# A minibinder interface on a pyrethroid hydrolase

Target, a pyrethroid hydrolase from the Terrabacteria group: MTTYVLVHGAFHGGWCWERLTPVLEAAGHEVYAPSLTGLGDRAAELTPEVGLDAHVNDIAGLIADEDLTDVVLVGHSYAGIVVTAVADQIPSRIALLVYLDTFVAHDGEAVADILPVNVQAFADAAQAEGEGWRVPVAGMPPGVEGCYGVTDEPDLGWLRSMQSPQSLRTFTDVLRLGNPAQLQRVPRAHIHCSGGGEAWTSLRQQLMPRSYPPAGEPVRDLDTGHDAMITKPDELAAVLDDLVTAHARSGSAHALQ

Starting binder: VTADLGTSSEELLQAIKELVEMYQESTDPEERREIIALLNEAIRRYMAVNFGISPDEVPRLPN

The binder had two helices and a C-terminal loop. Helix 1 touched target P116, S202 and Q206, while helix 2 lay across target P116, V117, Q120, A199, W200, L203 and L207, a mostly nonpolar surface. The binder's last residue, N63, made a backbone hydrogen bond with target A121.

Every structure and every effect on binding below was computed by structure prediction rather than measured. Mutations were always in the binder, and each variant was built on and compared with the current lead, initially the starting binder.

## The helical face and the C-terminus

R33T with F51N sharply decreased predicted affinity. Binder R33 had no consistent target contact, whereas F51 had rested on target A199 and W200. The variant could not be placed reliably. Trading an aromatic ring for a small amide may have cost nonpolar packing, but the two mutations were not separated.

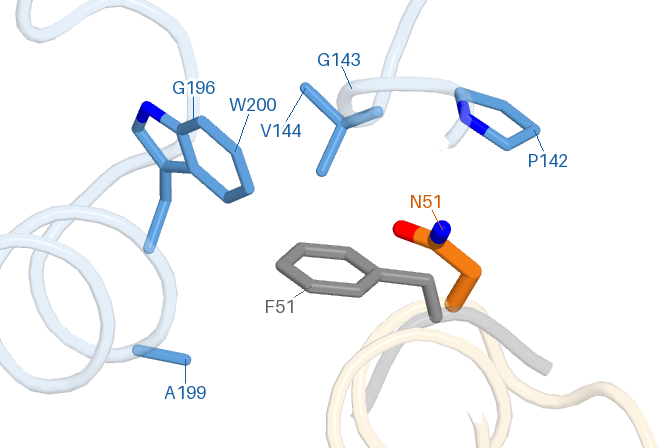
F51N laid onto the earlier pose near target A199 and W200, with the old side chain gray, the new one orange and target residues blue. Dashes in these pictures mark polar contacts in a single prediction; the text counts only contacts that most of the models share.

M47F left predicted affinity essentially unchanged. The ring kept methionine's contact with target W200 and added L203, while binder I16, I53 and R60 picked up target L207, V144 and A138, respectively. The extra contacts brought no clear benefit, and M47 stayed.

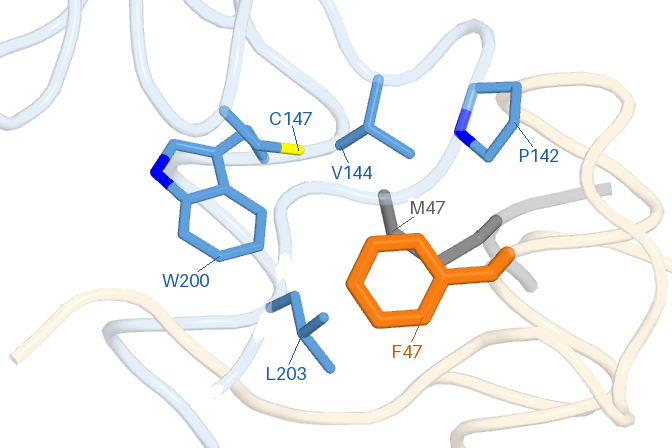
M47F beside target W200 and L203.

K17N and R33A together were predicted to destabilize the complex severely. Binder K17 had lain against target Q206, which a shorter asparagine might not reach. R33 again had no stable contact to lose, though it could have supported the binder's own fold. Without a dependable bound structure, the cause remained open.

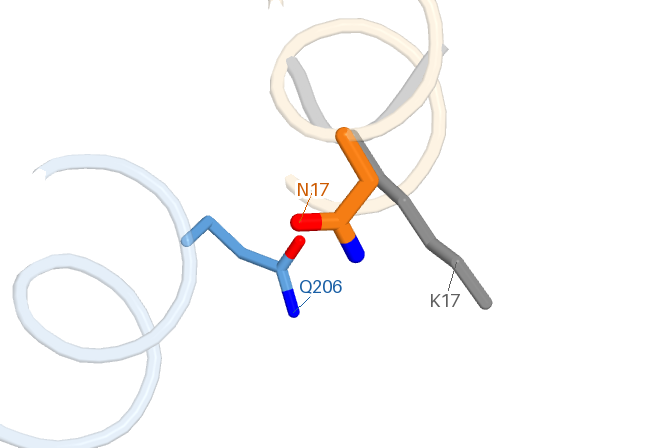
K17N overlaid on the earlier pose, next to target Q206.

N63D made no appreciable difference to predicted affinity. The terminal residue gave up its backbone bond with target A121 and hydrogen-bonded to target S77 through both backbone and side chain. Desolvating a carboxylate may have offset those bonds. The starting binder remained the current lead.

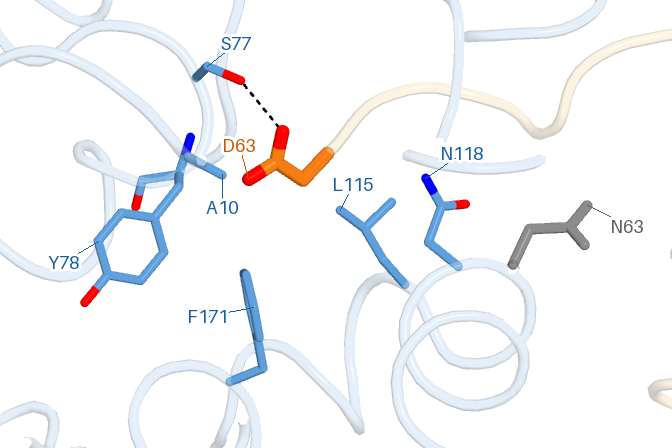
N63D near target S77, Y78 and N118, with the old binder laid onto the new pose.

## Helix 2 and its neighbors

Combining I43L with F51K caused a large decrease in predicted affinity, and no binding mode was well defined. Binder I43 had packed against target L203 and L207, and F51 against target A199 and W200. Leucine kept the nonpolar character while lysine introduced a charge, making F51K the likelier cause, though this was not isolated.

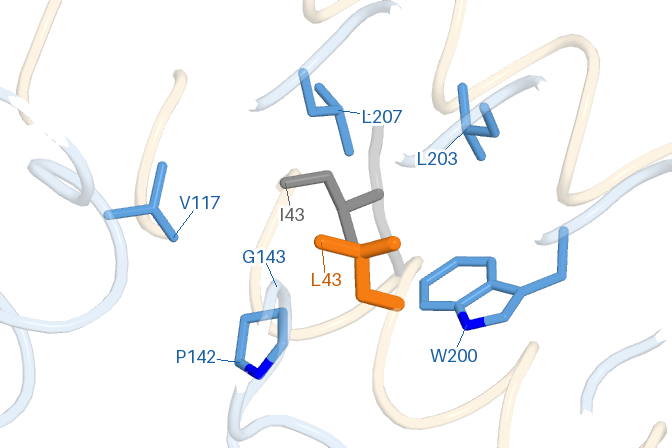
I43L among target V117, W200, L203 and L207.

The pair Y46Q and N50K was predicted to destabilize the complex strongly. Binder Y46 had hydrogen-bonded to the backbone of target A199 and covered A199 and L203, while N50 also touched A199. The variant's placement was uncertain. Both a lost ring and a long, charged replacement could plausibly have disturbed this patch.

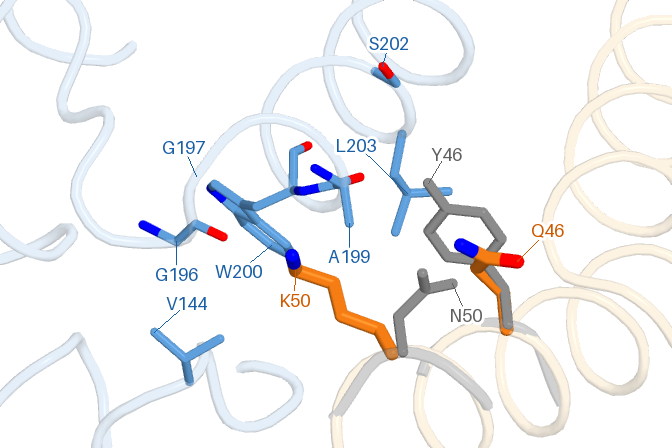
Y46Q and N50K laid onto the earlier pose around target A199, W200 and L203.

With Y23F and N50Y, predicted affinity decreased steeply. Binder Y23 had contacted target P116, and N50 target A199. One mutation removed a hydroxyl and the other added considerable bulk, but the prediction offered no trustworthy pose from which to tell their effects apart.

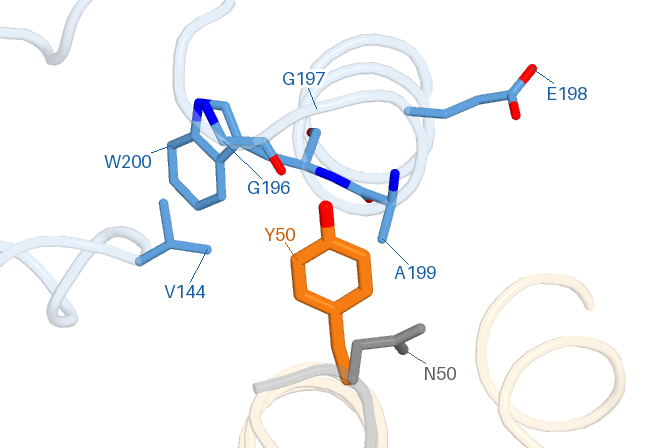
N50Y superimposed on the earlier pose, near target G196, A199 and W200.

L39M plus M47E also greatly decreased predicted affinity, leaving the binder's position unresolved. Binder L39 had sat on target V117 and M47 on target W200. Since position 47 had accepted phenylalanine, a carboxylate against the indole seemed the more probable problem, although L39M could have contributed. None of these pairs was kept.

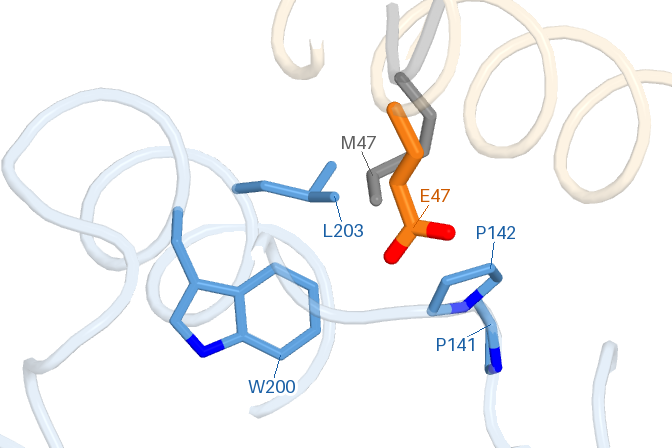
M47E placed on the earlier pose beside target W200 and L203.

## Helix 1 and the C-terminal loop

Q24W with R60Q was predicted to stabilize the complex. Neither original side chain had engaged the target consistently. Now W24 lay against target D113 and I114, Q60 against target A121, and binder N63 reached target Y78. The broad indole plausibly extended the buried surface, but the gain could be credited only to the pair. This variant became the current lead.

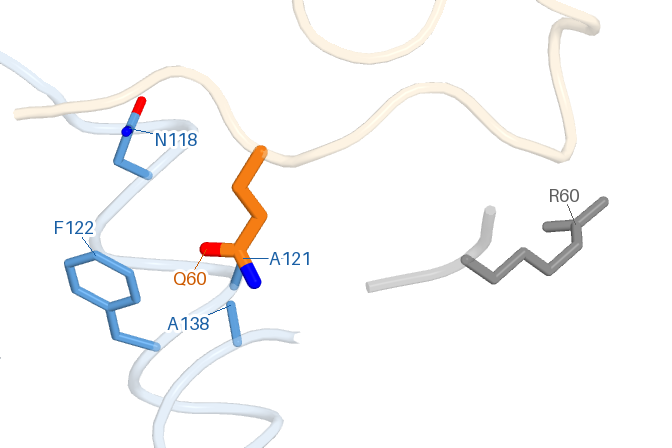
R60Q near target N118, A121 and F122, with the old binder laid onto the new pose.

N40I and N63K together produced a large decrease in predicted affinity and were dropped. I40 still touched target V117, as asparagine had. In the current lead, N63 had packed against target Y78 and made backbone hydrogen bonds to target S77 and H226, but K63 held no lasting contact. The binder shifted, and its L61 lost both a backbone bond to target N118 and packing with W200. This suggested that the loop had come loose, though either mutation might have been responsible.

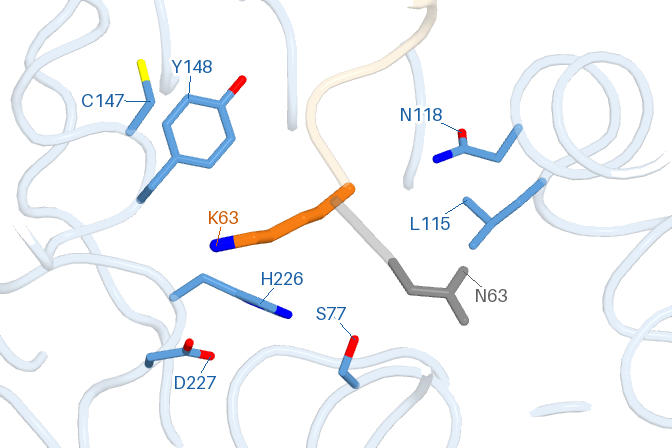
N63K near target S77, N118 and H226.

N63I increased predicted affinity. The contacts with target Y78 and H226 gave way to side-chain packing against target L115, F122 and F171. The backbone kept its bond to target S77 and gained one with target A10. Isoleucine apparently filled a hydrophobic pocket that asparagine and aspartate had not used, while the main chain satisfied nearby polar groups. N63I joined the current lead.

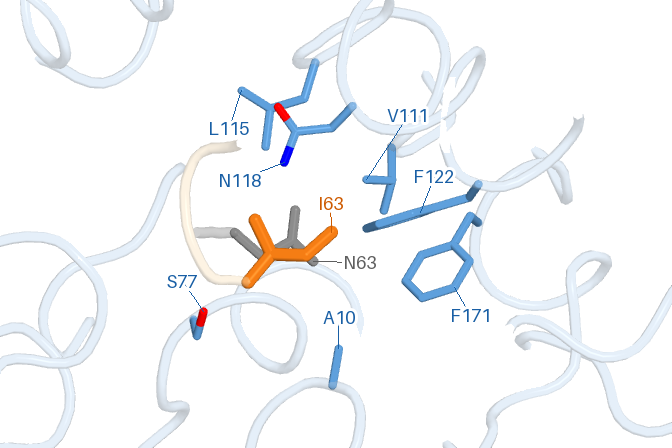
N63I among target A10, S77, L115, F122 and F171.

Y23K had little effect on the predicted stability of the complex. Tyrosine's packing on target P116 was replaced by hydrogen bonds from lysine to the backbone of target D113 and I114, and binder I36 and L39 lost touch with target V117. The new polar contacts may have roughly balanced the lost packing. Y23 was retained.

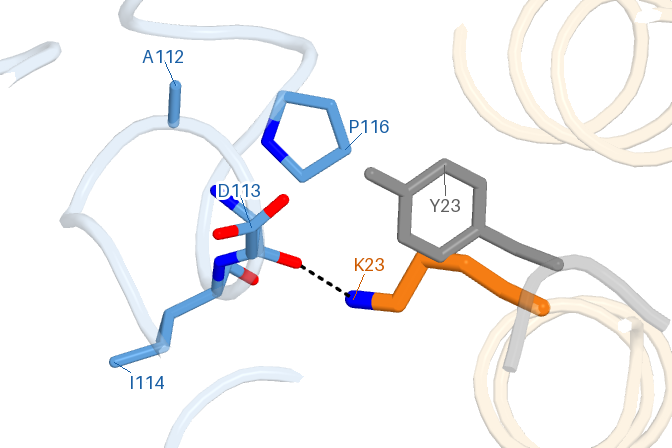
Y23K beside target D113, I114 and P116.

## Around target L203 and L207

Predicted affinity decreased sharply with I43W. Isoleucine had contacted target V117 and L207. Tryptophan kept L207 and exchanged V117 for L203, while binder P59 gained target P141. These contacts alone did not explain so large a loss, though the indole may have been too bulky for the middle of the interface. I43 stayed.

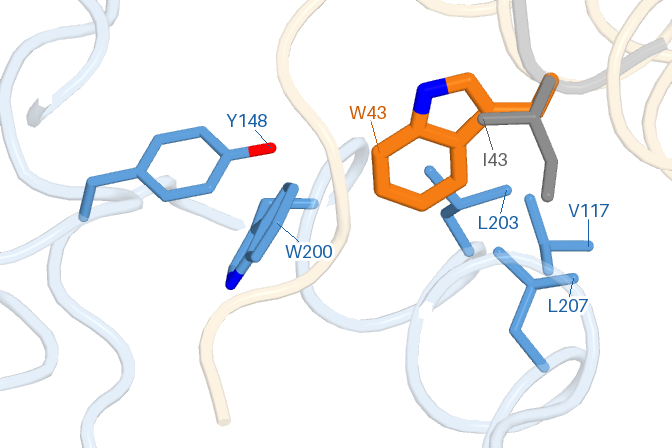
I43W with target V117, L203 and L207.

P59F was predicted to stabilize the complex. Proline had touched target M140, whereas phenylalanine settled against target W200, L203 and L207, and binder L61 gained target M208. The loop may have had the freedom to present a large ring to this hydrophobic patch, which helix position 43 seemingly lacked. P59F was carried forward.

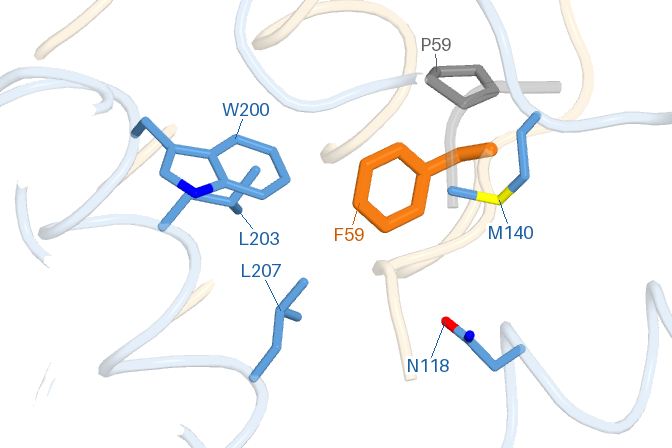
P59F near target M140, W200, L203 and L207.

## Helix contacts near target P116 and A199

Y23V decreased predicted affinity and was not kept. In the current lead, Y23 both packed on target P116 and hydrogen-bonded to the backbone of target D113. Valine preserved only the packing. Binder I36 gained target Q120, but F59 lost target L203 and L207, and L61 lost target M208. Together with the tolerated lysine, this suggested that position 23 benefited from a long side chain able to donate a hydrogen bond.

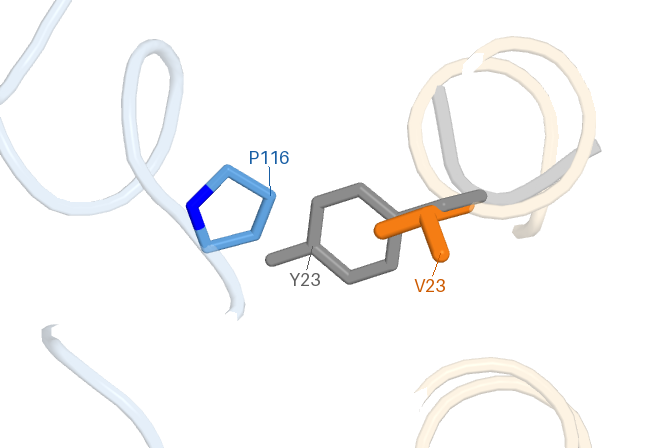
Y23V against target P116, with the old binder laid onto the new pose.

F51Y was predicted to destabilize the complex. The ring stayed on target A199 and W200 but exchanged V144 for G196, and its hydroxyl bonded to the backbone of target G196 and W200. Binder I36 and P62 gained target Q120 and C147. Helix 1, however, lost the contact of I16 with target L203, of W24 with target I114, and the Y23 bond to target D113. Accommodating the hydroxyl may have nudged the whole binder, and F51 was retained.

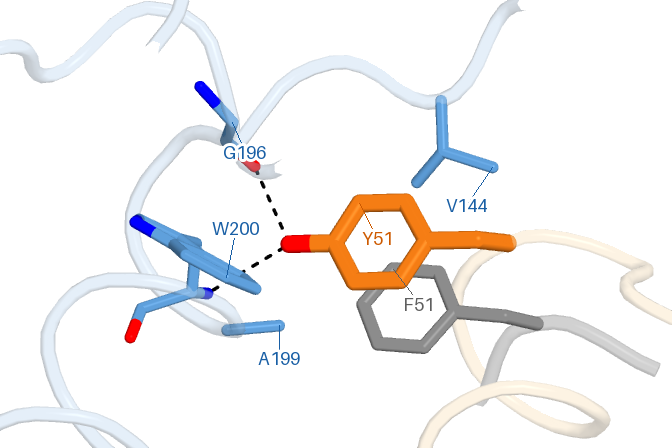
F51Y among target V144, G196, A199 and W200.

N50D alone brought a large decrease in predicted affinity. Aspartate touched target A199 just as asparagine had, yet binder I16, F51 and F59 lost target L203, V144 and L207, respectively. The two side chains are similar in size, so the added charge or the lost amide donor was the probable cause. N50 stayed.

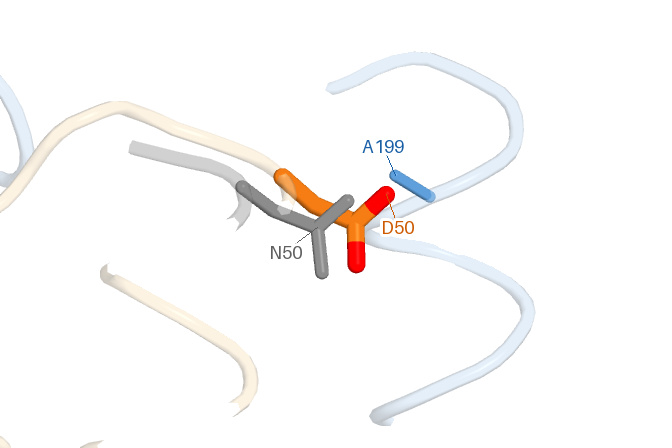
N50D next to target A199.

Predicted affinity held about level with I36V. Valine kept isoleucine's contact with target P116 and also touched V117, suggesting that either branched side chain suited this spot. The current lead was unchanged.

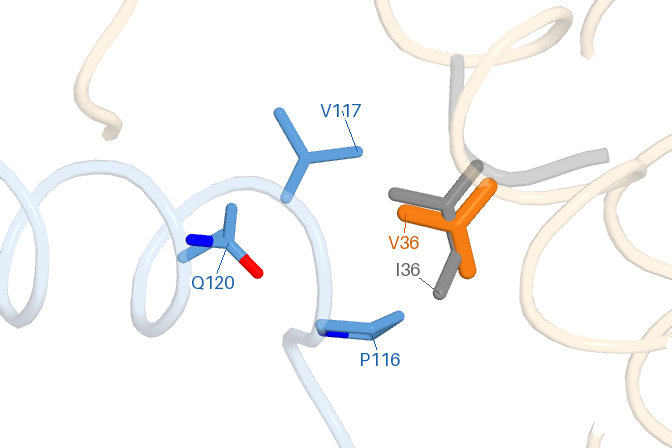
I36V near target P116, V117 and Q120.

## The resulting interface

The best design carried Q24W, P59F, R60Q and N63I. Its interface was confidently modelled, and its predicted affinity was far higher than that of the starting binder.

Final binder: VTADLGTSSEELLQAIKELVEMYWESTDPEERREIIALLNEAIRRYMAVNFGISPDEVFQLPI

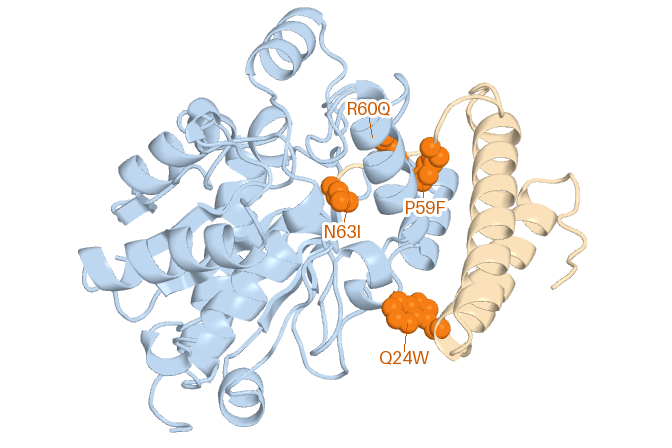
The final complex, with the target pale blue, the binder pale orange and side chains that differ from the start shown as orange spheres.

The predictions favored hydrophobic anchors in the binder's C-terminal loop: a branched aliphatic residue at 63 against target L115, F122 and F171, and an aromatic ring at 59 against target W200, L203 and L207. Backbone hydrogen bonds from binder residues 61 to 63 reached target A10, S77, Y78, N118 and H226. Tryptophan at 24 and glutamine at 60 were favored as a pair, with W24 finally resting on target E109, I114, P209 and R210.

On the helices, the predictions favored a compact nonpolar residue at 43, a neutral amide at 50, phenylalanine at 51 and a long hydrogen-bond donor at 23. Positions 36 and 47 tolerated the nonpolar substitutions tried. Binder K17 and Y46 stayed against target Q206 and A199, but neither was varied alone.

The changes to avoid, by these predictions, were tryptophan at 43, aspartate at 50, tyrosine at 51 and valine at 23. Charged residues at 47 or 51 and lysine at 50 or 63 also looked unfavorable, though only in paired mutations. Added contacts did not guarantee higher predicted affinity, particularly when packing was lost elsewhere.